# Binder substitutions against a Roadblock/LC7 domain protein

The target was a Roadblock/LC7 domain containing protein from Trichomonas vaginalis.

Target sequence: MSDIDAVLKNFGAQPGVIGSMVLKLNGQTVKSTFSDQETLKYAGLITEFVRKAKSSLENTLVSSPLNVIRIRSHKNEIIITPDNDYLLVVVQDASASP

Starting minibinder sequence: NNFLDDPGVHLEIMAQFGNNPALGVLVVLNYFYDRVKDPAIRARAKDLIDRLRALIRAGAPPPAEEFARAEEALSRESQRLHPDEQLIRVVLPQ

Predicted structure:
Amino acid sequence: MSDIDAVLKNFGAQPGVIGSMVLKLNGQTVKSTFSDQETLKYAGLITEFVRKAKSSLENTLVSSPLNVIRIRSHKNEIIITPDNDYLLVVVQDASASP
Amino acid sequence: NNFLDDPGVHLEIMAQFGNNPALGVLVVLNYFYDRVKDPAIRARAKDLIDRLRALIRAGAPPPAEEFARAEEALSRESQRLHPDEQLIRVVLPQ
Repeated sequence: MSDIDAVLKNFGAQPGVIGSMVLKLNGQTVKSTFSDQETLKYAGLITEFVRKAKSSLENTLVSSPLNVIRIRSHKNEIIITPDNDYLLVVVQDASASP
Repeated sequence: NNFLDDPGVHLEIMAQFGNNPALGVLVVLNYFYDRVKDPAIRARAKDLIDRLRALIRAGAPPPAEEFARAEEALSRESQRLHPDEQLIRVVLPQ
């Protein structure tokens, strides 16, 4: 667990980062810097989006690893990086990334 | 955080699968298709999705310029819709 704590701490030190979390693909939260309510909302939407993103390839017969998803709104940007059975999620200020 | 609770928020989505940018575009188009309700715009989005899927299955690289123009035209058509149904801007990885 110290490896996960170190990863979250490193992202929190970067400018523009509002928070971060580590999720399992099934939607369970491993660790989060957000409140429990915010974490629950993020986890549900993020894992559902990742599942739909992967399912989009089912009709292509192509197998390719998902490297990253970036979702940007007018206020925030969510960066989702799969790592084995986990999802690393970083939420940052939209102005921090052009 | 209004990102998740504001139905009027425009989203820009990029998804990267390996070194194949067409897969990311397919994901974003499918996401848009799931949200849009206008039958004419859905049909146009589905046509683009089907064409892209066929190119991917054939191992052919998508003509990026042609798909960018088609996405842009679909985006213009969607601007007359409710903001939460508008085409999300596709950002190609690299």

All structures, and every judgment of whether a change strengthened, weakened or maintained binding, came from computation rather than measurement.

## The N-terminal loop and first strand

With D5S, the modelled interface deteriorated. In the binder's N-terminal loop, D5 had formed a salt bridge with target K41, whereas the short, neutral serine found no lasting partner. The pose shifted, and binder L4 left target K41 and L45 for F49 and I71. The charge pair may have helped hold the loop in place. The starting design remained the parent sequence.

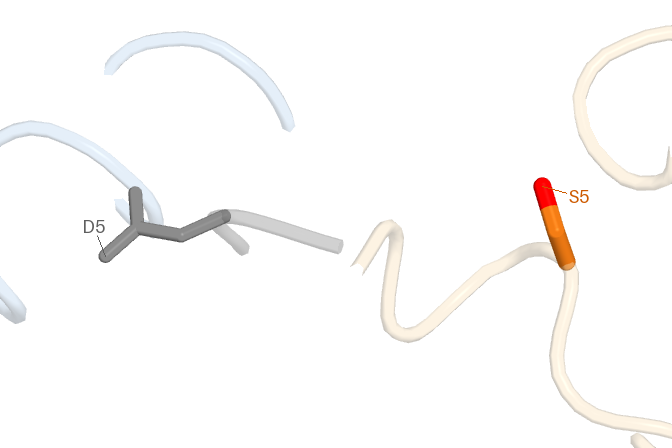
D5S, with the old binder laid onto the new pose, the old side chain in gray and the new in orange; target residues, blue in the close-ups, are too distant to be drawn here. Here and below, any dashes link polar atoms that lie close in one sampled model; the text follows the consensus of the predictions, so the two can differ.

L11I, in the binder's first strand, was expected to hurt and was not kept. Leucine and isoleucine both rested against target S73, so the contacts did not explain the difference.

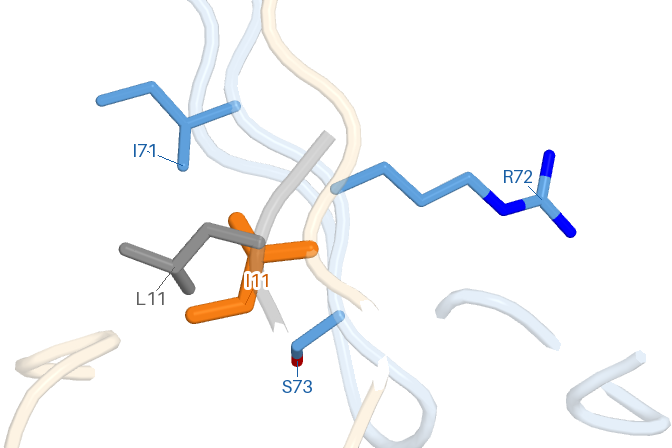
L11I beside target I71, R72 and S73.

The modelled interface improved greatly with A15I, farther along the same strand. Alanine had only grazed target V68 and I69, but isoleucine packed against F49, on a target helix, and I69, on a target strand. Binder I13 also gained contact with I69, while a few contacts from the binder's loops to target S64, S73 and H74 were lost. The larger side chain probably filled hydrophobic space that alanine had left empty, and its branched shape is well suited to a strand. This mutant became the parent sequence.

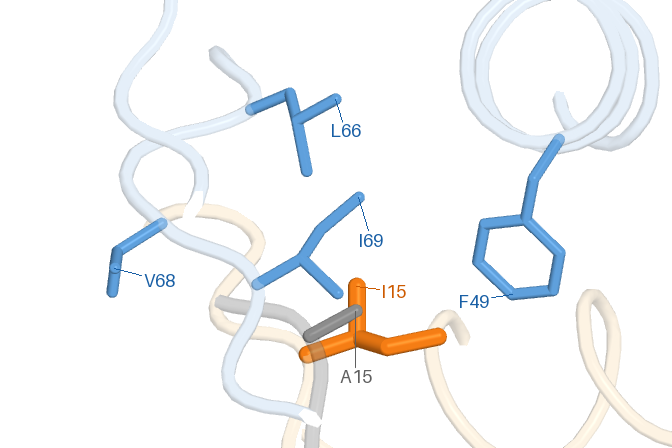
A15I among target F49, L66, V68 and I69.

M14Q was expected to hurt, and methionine stayed. Both residues at this strand position made a backbone hydrogen bond with target R70 and packed against it, although the mutant lost the hydrogen bond from binder G18 to target N67. Methionine may be a better cover than polar glutamine for the nonpolar stem of the arginine side chain.

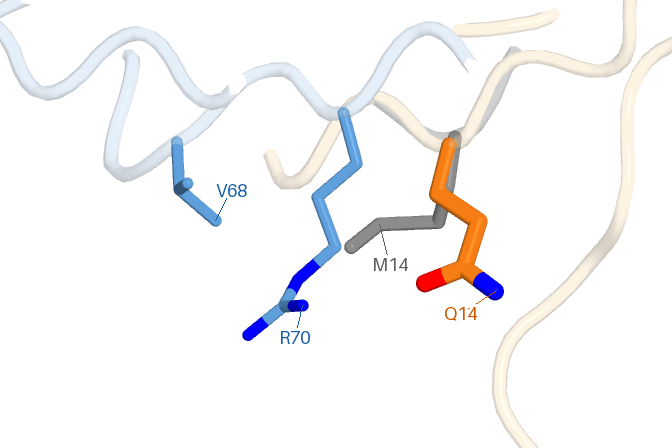
M14Q next to target V68 and R70.

## The first helix and the loop-and-strand segment before it

L23F made the modelled interface deteriorate and was dropped. L23, in the binder's first helix, had packed against target L57. Phenylalanine kept that contact and reached V62 and S64 as well, while binder F17 picked up target P65 and binder G18 regained a backbone hydrogen bond to S64. The added contacts did not account for the result, though the rigid ring may have been an awkward fit where leucine sufficed.

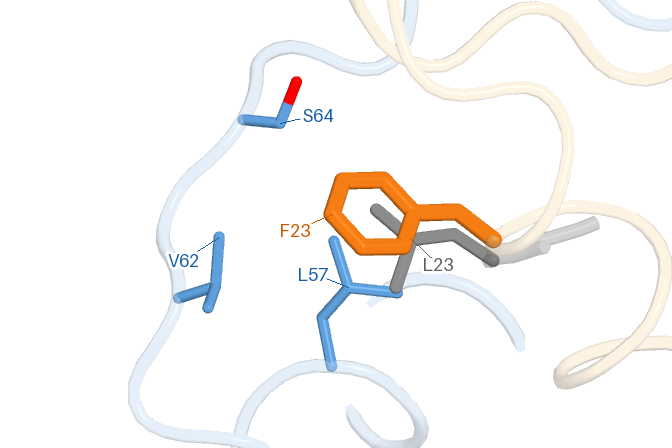
L23F with target L57, V62 and S64.

F3Q, in the N-terminal loop, was expected to hurt severely. In the parent sequence, the phenylalanine lay against a hydrophobic patch formed by target L45, F49 and I71. Glutamine instead sat against S73 and N76, hydrogen bonding to S73 and to the N76 backbone. Binder N2 also gained a hydrogen bond to target Y42. These polar interactions apparently could not make up for taking an aromatic ring off the patch, and F3 was retained.

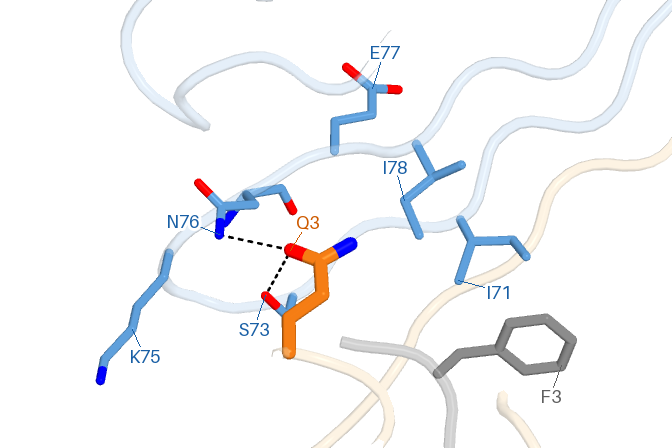
F3Q, with the old binder laid onto the new pose, near target I71, S73, N76 and I78.

The modelled interface deteriorated with Q16I, so the parent sequence stood. Like glutamine, isoleucine at this strand position paired through its backbone with target N67 and V68 and packed against them. Nothing in the contacts explained the loss.

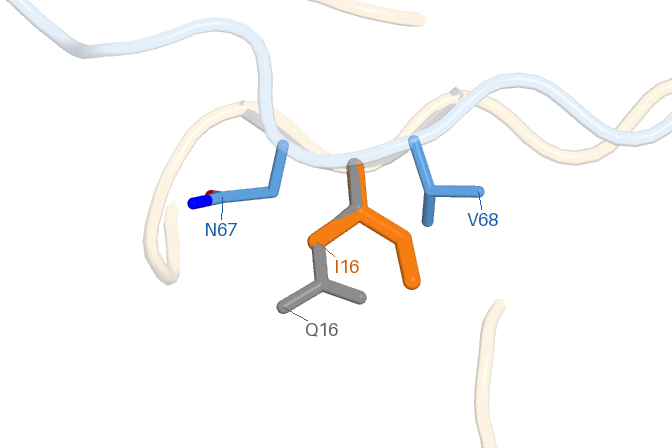
Q16I alongside target N67 and V68.

## The third helix

With E71L, in the binder's third helix, the modelled interface improved. Neither the glutamate nor the leucine made steady contact with the target, but contacts moved elsewhere. Binder L11 switched from target S73 to I71, binder F3 gained target N76, and binder F17 gained a backbone hydrogen bond to target S64, while binder I13 lost target I69. The benefit was presumably indirect. Leucine favors helices and may have steadied the binder's own fold, though the contacts did not establish this. The mutant, carrying A15I/E71L, became the parent sequence.

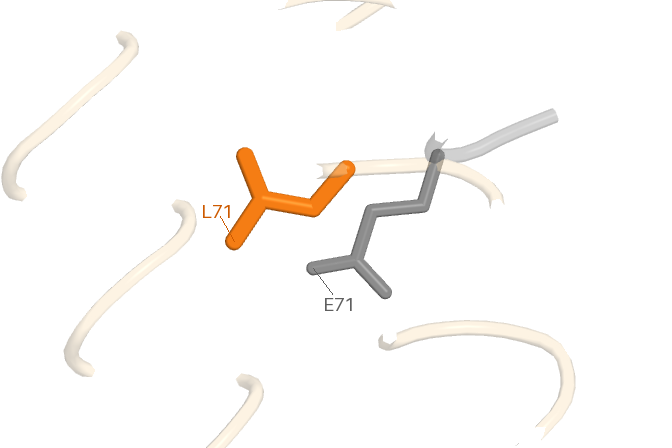
E71L on the binder, with no target residue near enough to be drawn.

## The paired strand and the neighboring loop

I13P was expected to hurt badly and was discarded. Isoleucine had packed against target F49 and I71 from the binder's first strand, and with proline no reliable pose emerged. Proline lacks a backbone amide hydrogen and restricts the shape of the chain. It probably distorted the strand between binder E12 and M14, which paired with target R72 and R70, besides giving up isoleucine's packing.

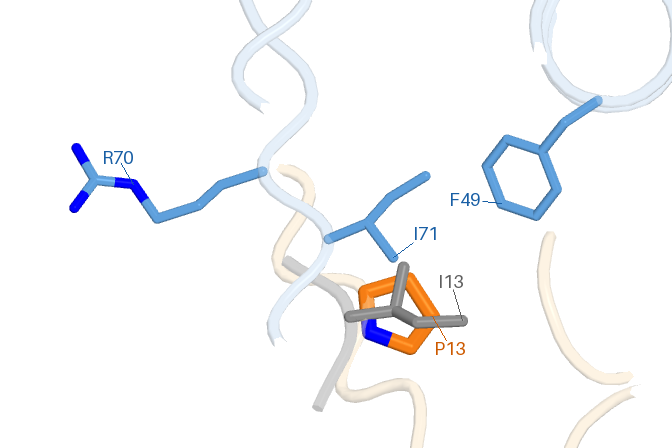
L-proline in place of isoleucine, I13P, near target F49, R70 and I71.

L11M left the modelled interface essentially unchanged and was not adopted. Leucine had packed against target I71, whereas methionine only brushed I71 and R72. That packing therefore seemed to contribute little.

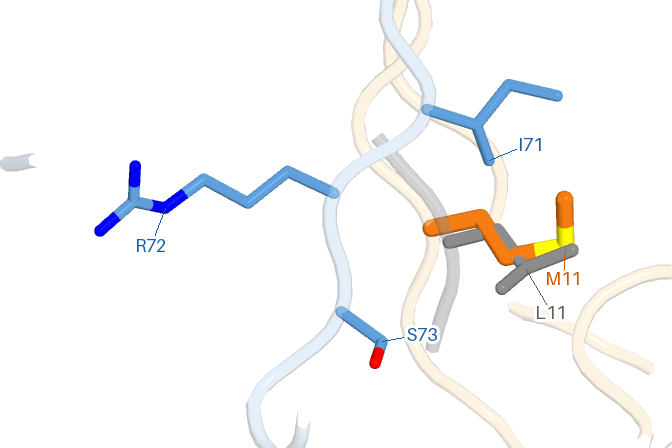
L11M beside target I71, R72 and S73.

L4M was expected neither to help nor to hurt, and leucine stayed. In the N-terminal loop, L4 had lain against target Y42 and L45. Methionine kept L45 and exchanged Y42 for I71, which suggested that a flexible hydrophobic side chain could find comparable packing on this surface.

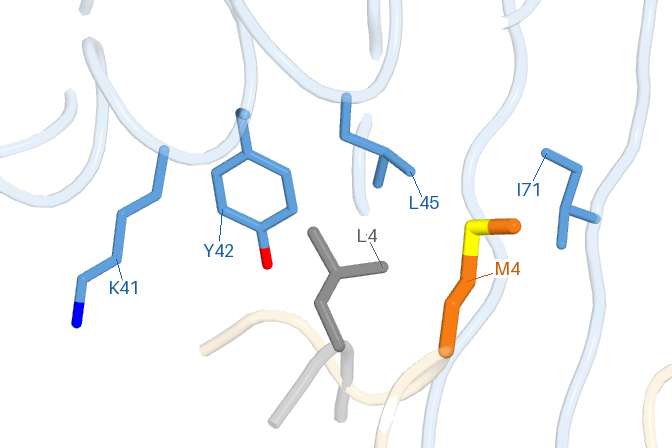
L4M with target K41, Y42, L45 and I71.

The modelled interface held about steady with F17M, which was not carried forward. From the end of the binder's strand, phenylalanine had packed against target A53, L57, S64 and L66. Methionine kept all but the S64 packing and preserved the backbone hydrogen bond to S64, to which binder G18 now bonded as well. This largely hydrophobic site did not appear to require an aromatic ring.

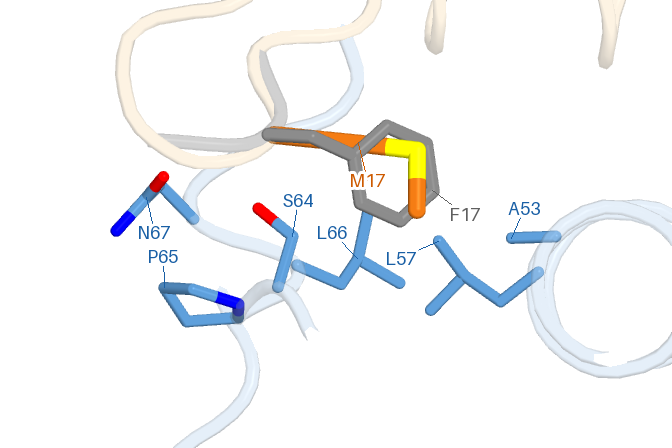
F17M among target A53, L57, S64 and L66.

L11A made no appreciable difference to the modelled interface, and the parent sequence was kept. Alanine gave up leucine's packing against target I71 and scarcely reached R72. Binder F3 lost target N76 and binder I13 lost target F49, while binder G18 gained a backbone hydrogen bond to target S64. Tolerance of so small a side chain supported the view that position 11 was peripheral.

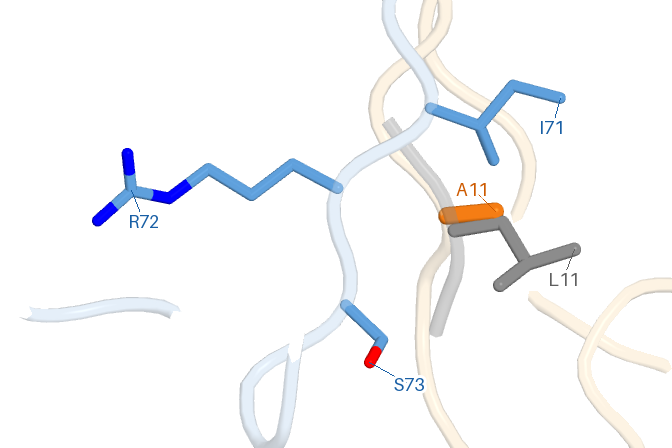
L11A near target I71, R72 and S73.

F17I was expected to be roughly neutral and was not kept. Isoleucine still packed against target L57, S64 and L66, but lost A53 and the backbone hydrogen bond to S64. In the binder's first helix, V27 gained packing against target L57 and N30 against target S56, which may have compensated. As with methionine, a nonaromatic hydrophobic residue seemed adequate.

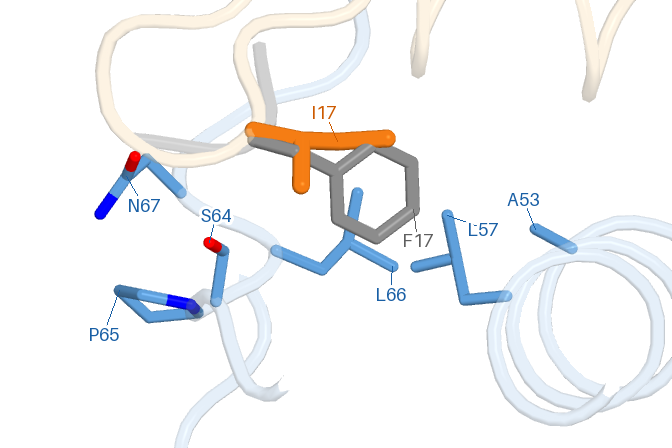
F17I among target A53, L57, S64 and L66.

L11I, now made on the A15I/E71L parent sequence, left the modelled interface much as it was and was not adopted. Isoleucine only skimmed target I71, R72 and S73, in place of leucine's packing against I71. The same substitution had been unfavorable in the starting design, so its effect appeared to depend on the surrounding sequence.

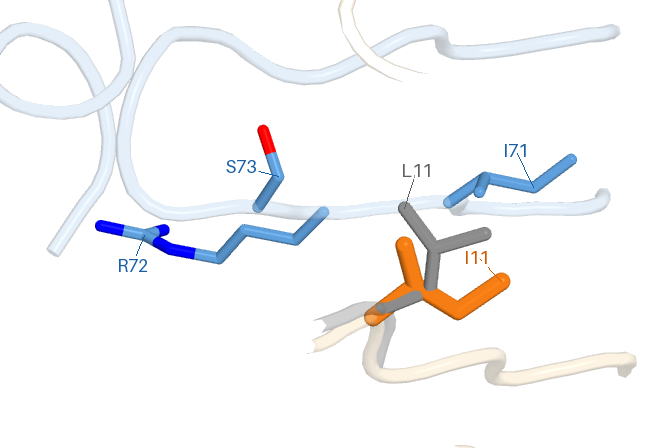
L11I in the A15I/E71L background, beside target I71, R72 and S73.

With Q16L, the modelled interface neither improved nor deteriorated noticeably, and glutamine stayed. Leucine preserved the backbone pairing and packing with target N67 and V68. Binder G18 gained a hydrogen bond to target S64 and binder R57 gained packing against target N59, while binder L11 and I13 lost target I71 and F49, respectively. Because leucine was tolerated, hydrophobicity alone was unlikely to explain the Q16I result. Side-chain shape or the different parent sequence may have mattered.

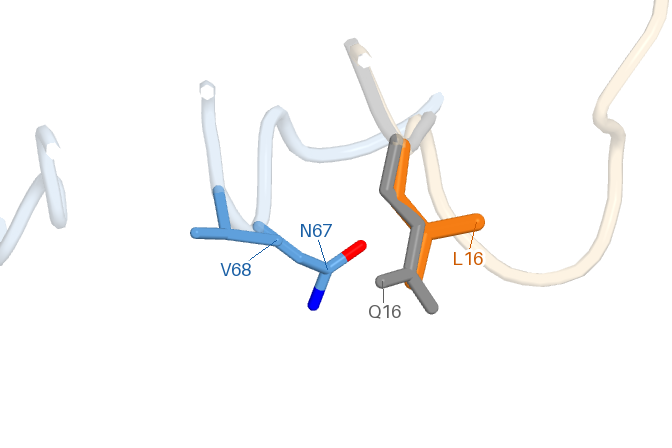
Q16L alongside target N67 and V68.

## The complex and the target's preferences

The best design was A15I/E71L. It had a confidently modelled interface and was predicted to bind far better than the starting design.

Final sequence: NNFLDDPGVHLEIMIQFGNNPALGVLVVLNYFYDRVKDPAIRARAKDLIDRLRALIRAGAPPPAEEFARALEALSRESQRLHPDEQLIRVVLPQ

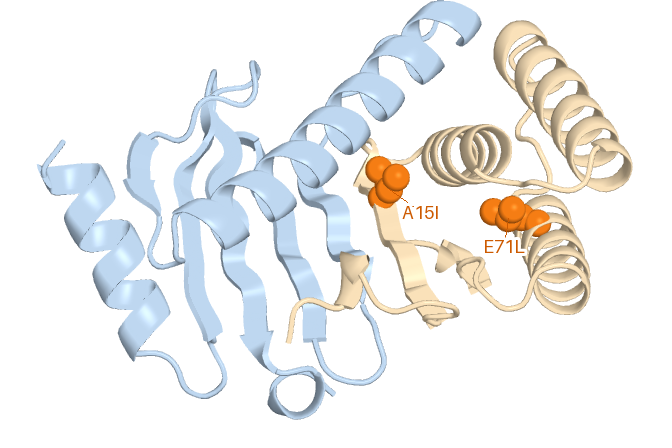
The whole final complex, with the target in pale blue, the binder in pale orange and the side chains changed by A15I/E71L as orange spheres.

The predictions favored a binder strand that paired with the target's edge, with the backbones of binder E12, M14, Q16 and G18 running along target R72 to P65. Alternating side chains on that strand covered the adjacent hydrophobic surface. Isoleucine at 15, against target F49 and I69, gave the largest gain, and I13 packed beside it against F49 and I71. Position 17 accepted phenylalanine, methionine or isoleucine against target L57 and L66. On the strand's other face, methionine was preferred to glutamine at 14, and glutamine or leucine served at 16. Position 11 was permissive in the improved background.

Around the strand, the predictions favored phenylalanine at binder position 3, leucine or methionine at 4, aspartate at 5 (first modelled against target K41) and leucine at 23 against target L57. Leucine at binder position 71 was favored without contacting the target. The binder's helices also supplied a salt bridge from D34 to target K52, a hydrogen bond from N30 to target S56, and packing from I56 and R57 around target T60, none of which was tested by substitution. The changes most strongly disfavored were proline within the paired strand and polar glutamine in place of F3, followed by serine at 5, glutamine at 14, isoleucine at 16 and a bulky ring at 23.